Student: The target is barstar, the barnase inhibitor, from Thauera: MTSHRPHAMREVRIDLAGCTDKAGVLERFATALRFPDWFGHNWDALADALCDLSWLPTPACRIVLSRPSALRAADPEVFATLLEILDDSAGYWAGVGVGFSCEIEENGRSGSDATPPASPFSGR

The starting minibinder is: QNEEISEEEFARLFKEWREENRELLQYLHELKKEAYKNGDEEGRKIVSKEIRRLQAKFLKSINAQ

In silico complex, binder last:
Amino acid sequence: MTSHRPHAMREVRIDLAGCTDKAGVLERFATALRFPDWFGHNWDALADALCDLSWLPTPACRIVLSRPSALRAADPEVFATLLEILDDSAGYWAGVGVGFSCEIEENGRSGSDATPPASPFSGR
Amino acid sequence: QNEEISEEEFARLFKEWREENRELLQYLHELKKEAYKNGDEEGRKIVSKEIRRLQAKFLKSINAQ
């Protein structure tokens, strides 16, 4: 039993607050994972990018989806498709020995404050 | 005792692999960009498959041992 220690995986938080459709999901993923300019905005392109990641320092990512309630309410099939793509991507990376996972954080409020530092790159 | 690659060494090996293949990866990503721009789904799939093959071959070789 061999294990890579926790510093290998980068936590990537993708906040879905206020997100209600496929285009919004795709934009939030493209921003959070710094997808290159060639990224097409469709499911096939998302799956393609999630199994590439060659522009990142490492492909090992722990994705945390926070506050999915608006999306799940507005378009539950989009949410389900997103999760399927993430599961498929995790399977690809596992097959080549790289950690890749996705977790859902329903509330997004670990503290009691609703001020999300959704990104350390908050230009705002 | 420690036959495993450290996380820092893994990231370094991955970066070195990218640099060694920089021209090819840049070329493939340019082809992917053109395929997306032109709606060439078949061309995009071919390019994406090639990128994944190169990457997975490298990753399997360092993770399998």

Tutor: All structures and binding effects here are predicted by computation, not measured.

Student: The first candidate combines A11E in helix 1 with A64P in the C-terminal loop. A11 grazes target P57, and A64 has no steady contact. What happens?

Tutor: The pair is a predicted gain and becomes the reference, the best design so far, on which the next candidate builds. E11 forms a salt bridge with target R10 and rests against T58, while P64 makes no steady contact. The charge pairing is the likelier cause, though neither substitution is isolated.

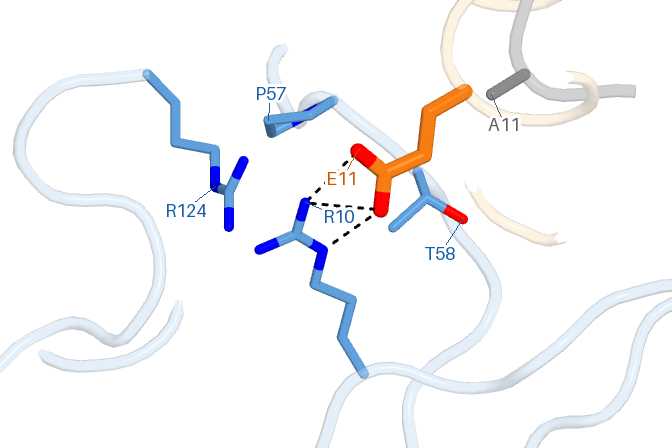
A11E near target R10, P57 and T58, with the old side chain gray, the new one orange and target residues blue. Here and below, any dashes link polar atoms that lie close in one sampled model; some don't hold up in repeat predictions, and the text doesn't count them.

Student: What about F14T in helix 1 with R52I in helix 2? F14 lies against target S54, P57, T58 and P59, and R52 against target Y92.

Tutor: The calculation disfavors it. I52 still meets target Y92, but T14 only skims target P57 to P59, and neighboring binder residues lose contacts too. Looser packing or the missing arginine could be responsible.

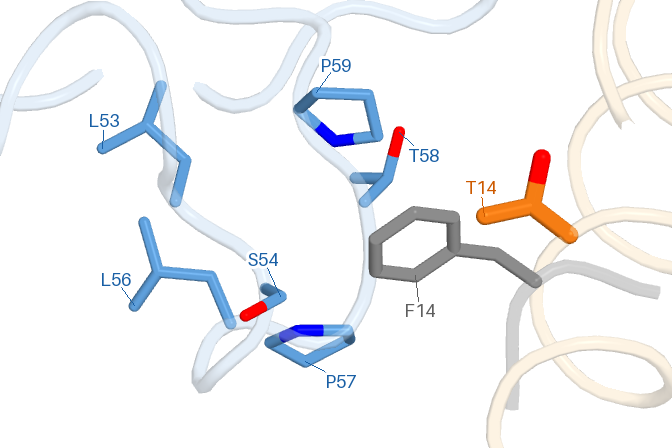
F14T beside target S54, P57, T58 and P59.

Student: And R52Y with N63F? In the reference, R52 touches target Y92, while N63, in the C-terminal loop, has no steady partner.

Tutor: They are about level by the score, so the reference stays. Y52 hydrogen-bonds to target D48 and touches C51, and F63 meets target G97, without a net advantage.

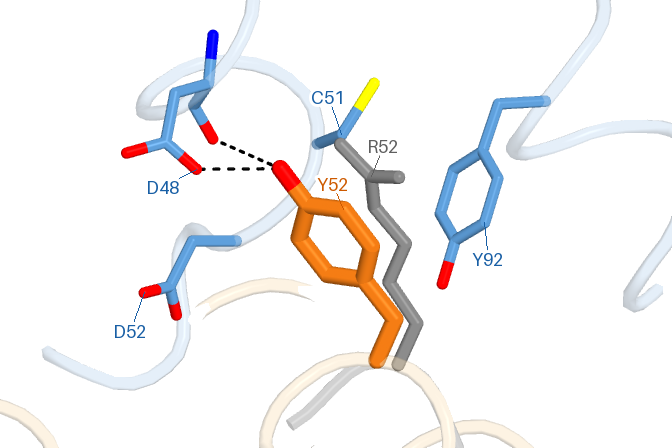
R52Y among target D48, C51, D52 and Y92.

Student: How do F10Y and K32Y fare in helix 1? F10 contacts target T58 and P59. K32 lies against target W38 and forms salt bridges with D48 and D52.

Tutor: They bring a large predicted loss. Y10 barely reaches the target. Y32 keeps target W38 and hydrogen-bonds to D48, but the salt bridges vanish. A neutral ring probably suits this acidic patch less well than lysine, although F10Y may share the blame.

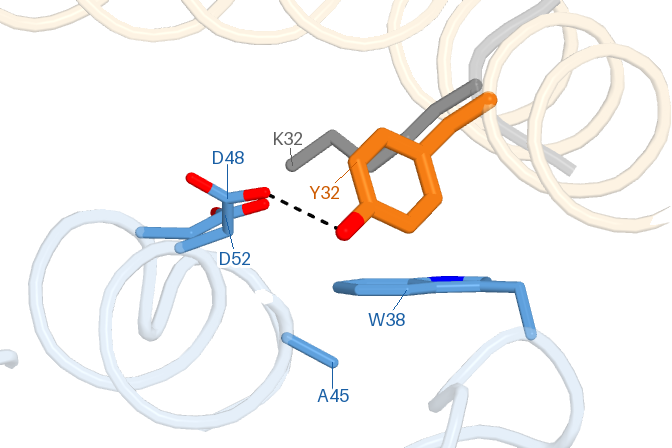
K32Y with target W38, D48 and D52.

Student: S48 in binder helix 2 hydrogen-bonds to target D48. What does S48R do?

Tutor: It is predicted to diminish binding. R48 forms a salt bridge with target D48, but binder K32 loses its own. The arginine seems to compete for a carboxylate that is already paired.

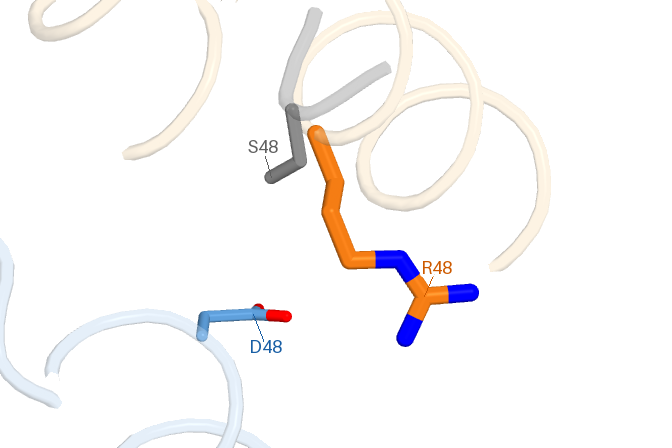
S48R next to target D48.

Student: What of E11V with A56L? E11 pairs with target R10 and touches T58, while A56, in helix 2, brushes target V96.

Tutor: This candidate is far inferior by the score. L56 settles against target V96, but V11 only grazes target A8 and P57, and nearby helix 1 contacts disappear. Losing the salt bridge may outweigh the added hydrophobic contact.

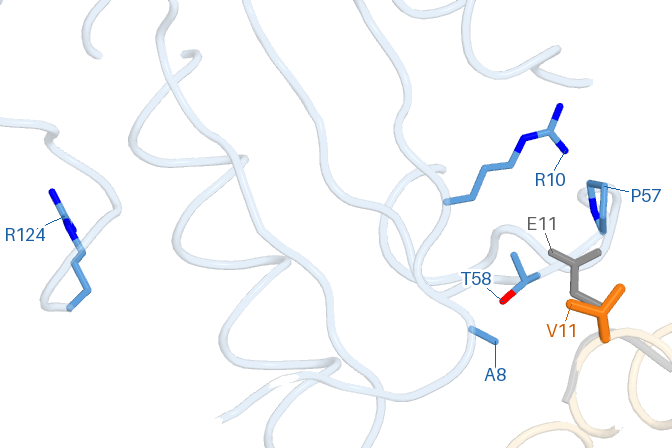
E11V near target A8, R10, P57 and T58.

Student: And N63L alone, where the asparagine lacks a steady contact?

Tutor: It is predicted to boost binding and joins the reference. L63 rests on target G97, where the absence of a side chain may let leucine approach the backbone. F63 also reaches that glycine in a candidate with no net gain, so the contact guarantees little.

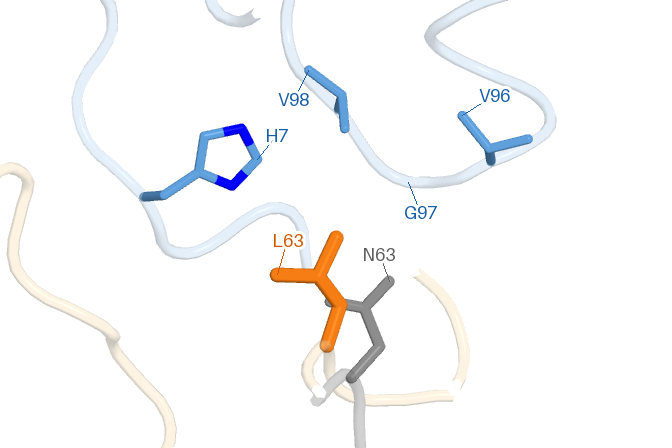
N63L beside target H7, V96, G97 and V98.

Student: Next come E11W and L63M. E11 now engages target R10, P57 and T58, and L63 touches target G97.

Tutor: The calculation strongly disfavors them. M63 keeps target G97, while W11 keeps only target T58, and binder F10 and F14 lose some packing. The missing bridge to target R10 is again a plausible cause, though not isolated.

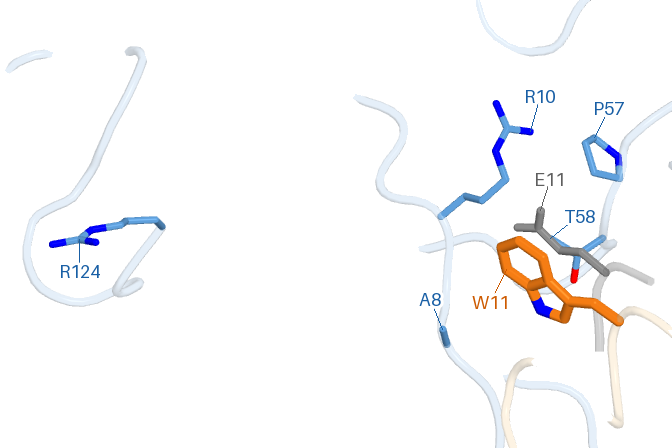
E11W near target R10, P57 and T58.

Student: L59 in helix 2 nestles against target W93, V96 and V98. How about L59Y?

Tutor: That is predicted to be harmful. Tyrosine keeps those partners and adds target P59, while binder H29 loses target W38. The local contacts don't explain the loss, though a larger, more polar ring may fit this hydrophobic patch poorly.

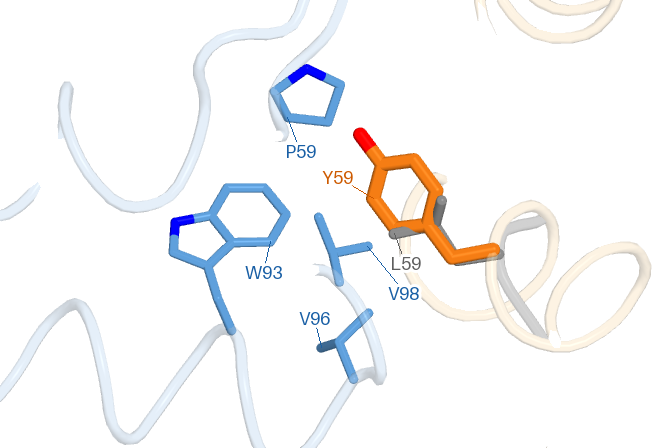
L59Y among target P59, W93, V96 and V98.

Student: What does W17S do in helix 1, where the tryptophan only brushes target S54?

Tutor: It is inferior by the score. S17 has no steady contact, and binder F10 loses target P59. Perhaps tryptophan helps hold the binder's shape, or serine weakens the helix.

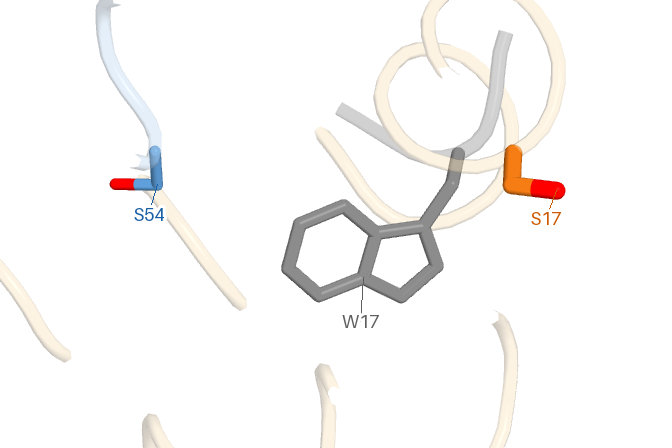
W17S near target S54.

Student: Consider E3P with F14I. E3, in the N-terminal loop, has no steady partner, and F14 covers target S54 and P57 to P59.

Tutor: The calculation favors the pair, and both enter the reference. P3 has no steady contact, and I14 only skims target P57 to P59. Binder R18, R52 and A56 gain packing against target S54, C51 and V96 respectively, while some other contacts go. T14 skims the same stretch in a disfavored candidate, so these light contacts don't explain the gain, and neither substitution can take sole credit.

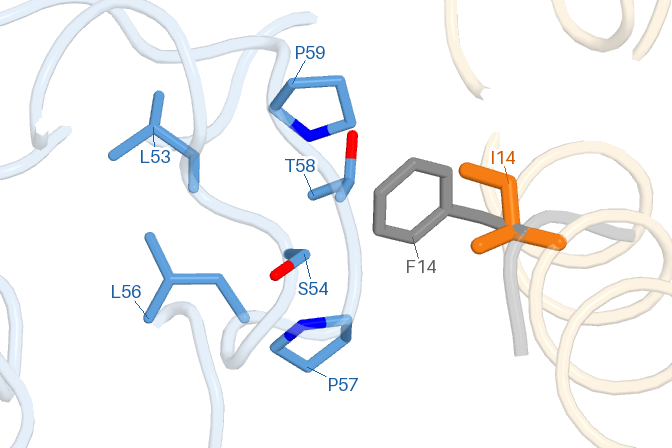
F14I beside target S54, P57, T58 and P59.

Student: What about K33Y with R52K? K33, in helix 1, touches target W38. R52 now forms a salt bridge with target D48 and lies against C51 and Y92.

Tutor: The predicted loss is large. Y33 contacts target D37 and W38. K52 keeps the packing but loses the bridge, and binder E11 loses its bridge to target R10. Lysine's shorter reach may matter, though its effect is mixed with that of K33Y.

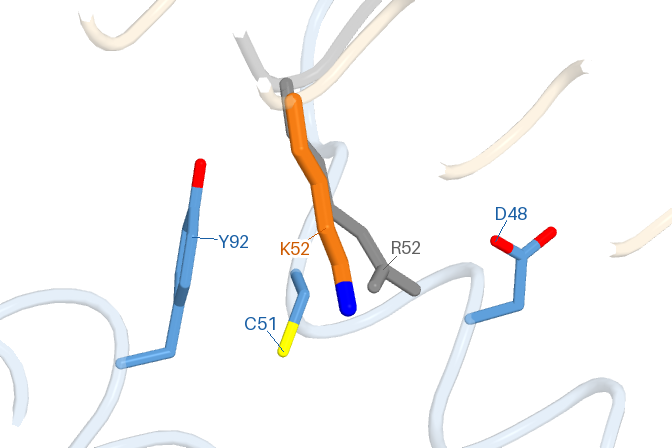
R52K with target D48, C51 and Y92.

Student: Y36 in helix 1 sits against target W38 and A45 and hydrogen-bonds to D48. What happens with Y36S?

Tutor: It is predicted to diminish binding sharply. Serine barely reaches target W38 and loses the rest, apparently being too short. A new salt bridge between binder K45 and target D44 doesn't compensate.

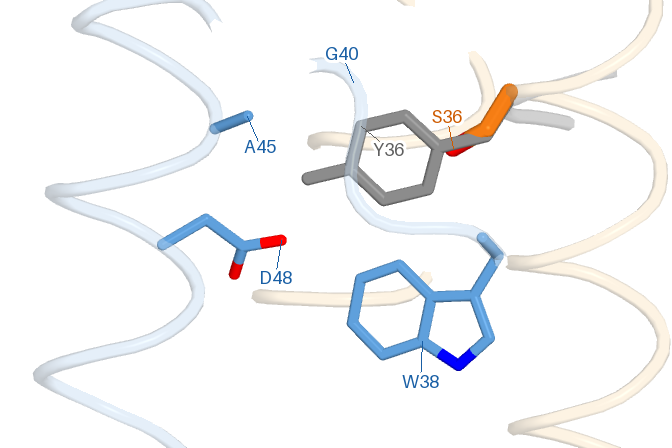
Y36S near target W38, A45 and D48.

Student: And Y36F, replacing the same tyrosine?

Tutor: That is also a predicted loss, but a smaller one. Phenylalanine keeps target W38 and A45 and lacks only the hydrogen bond to D48. Together, these candidates suggest that both ring and hydroxyl contribute.

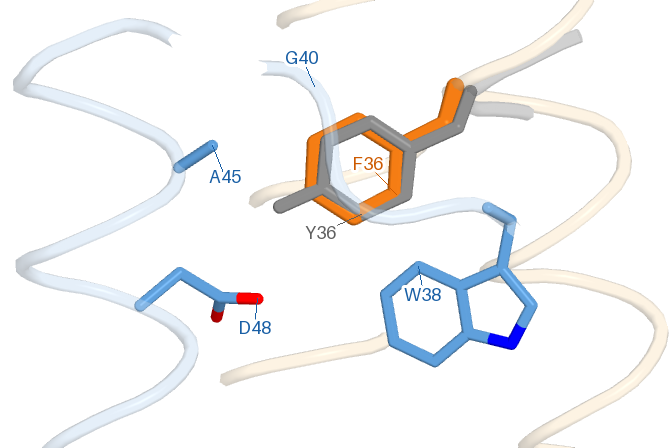
Y36F near target W38, A45 and D48.

Student: E4, in the N-terminal loop, grazes target H4 and P6. What does E4V do?

Tutor: It is predicted to be harmless but no help, and isn't kept. V4 only brushes target P6, which binder L63 now touches too. The position seems peripheral.

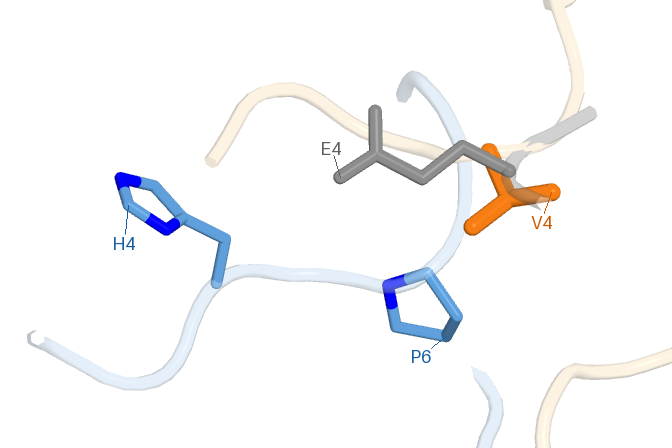
E4V beside target H4 and P6.

Student: And I5V next door, where isoleucine lightly touches target P6 and H7?

Tutor: The calculation is indifferent, so I5 stays. Valine makes the same faint contacts, suggesting the extra carbon matters little.

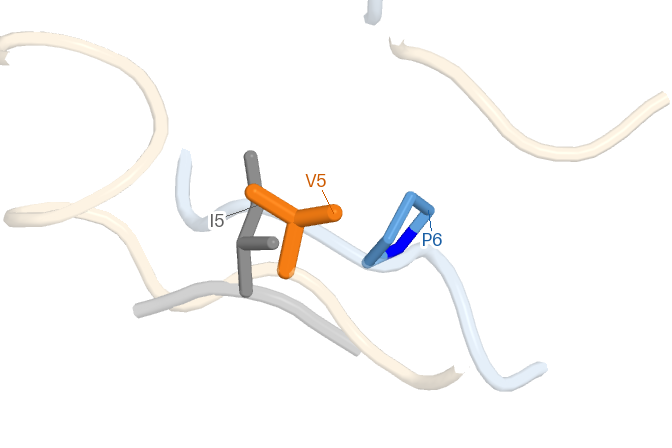
I5V beside target P6.

Student: P64 now rests on target P6. How does P64T fare?

Tutor: It roughly ties by the score and isn't adopted. T64 just grazes target S3, while binder N2 gains target R5 and binder K33 pairs with target D37. These shifts may offset one another.

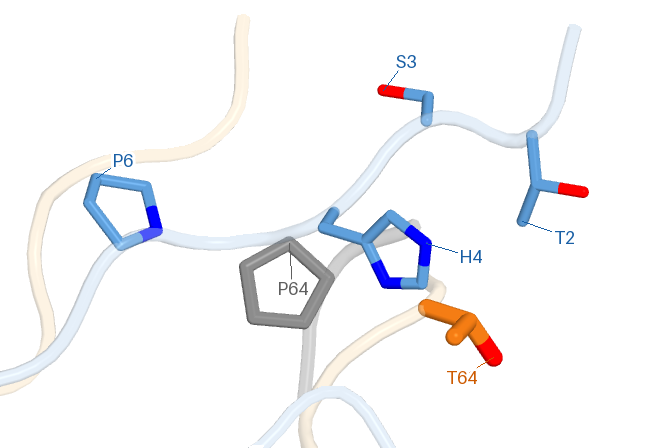
P64T near target S3, H4 and P6.

Student: What about E8Q with E11D in helix 1? E8 has no steady contact, and E11 bridges to target R10 while touching P57 and T58.

Tutor: The pair is disfavored by the calculation. D11 keeps the bridge but loses the packing, and binder R52 loses its bridge to target D48. Glutamate's extra length probably helps, though E8Q may contribute to the loss.

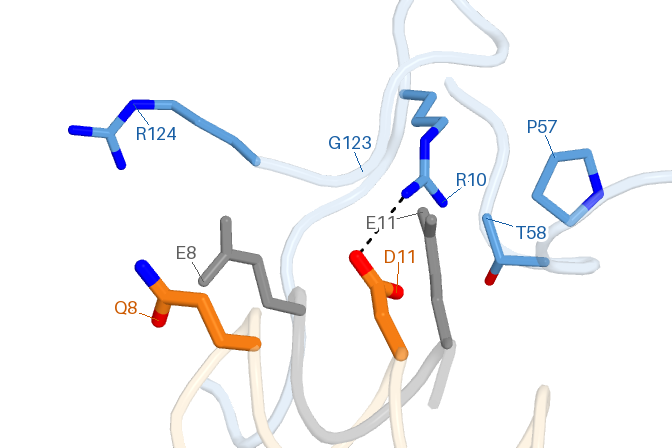
E11D and E8Q with target R10, P57 and T58.

Student: Which design comes out best overall?

Tutor: The one carrying E3P, A11E, F14I, N63L and A64P. It is far superior to the start by the score, and its interface is predicted with confidence: QNPEISEEEFERLIKEWREENRELLQYLHELKKEAYKNGDEEGRKIVSKEIRRLQAKFLKSILPQ

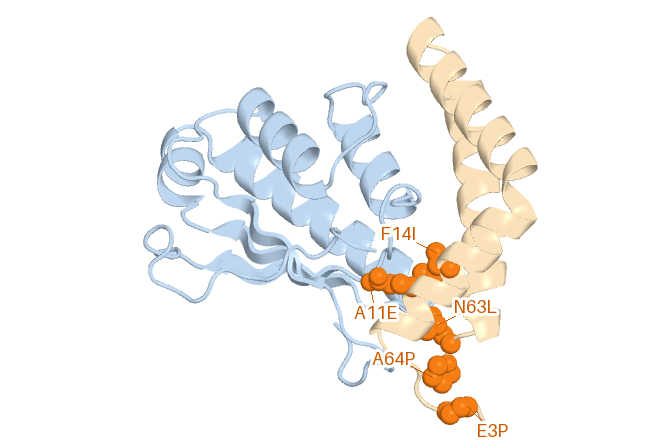
The final complex, with the target pale blue, the binder pale orange and side chains that differ from the start as orange spheres.

Student: So what does this target want from a binder?

Tutor: Around target W38, D48 and D52, the predictions favor binder Y36 for its ring and hydroxyl, the positive charges of K32 and R52, and a small hydrogen-bonding S48. They also favor a glutamate at binder position 11, long enough to pair with target R10 while touching P57 and T58. The evidence for positions 11, 32 and 52 comes only from paired substitutions.

Near target V96 and G97, leucines at binder positions 59 and 63 are preferred, and binder W17 is worth keeping despite its scant contact. Binder R18 and Q55 hydrogen-bond to the target backbone but are untested, while the substitutions at binder positions 4 and 5 change little.

The predictions argue against crowding target D48 with an arginine at binder position 48, trimming Y36, putting tyrosine at 59, or giving up salt bridges for extra bulk.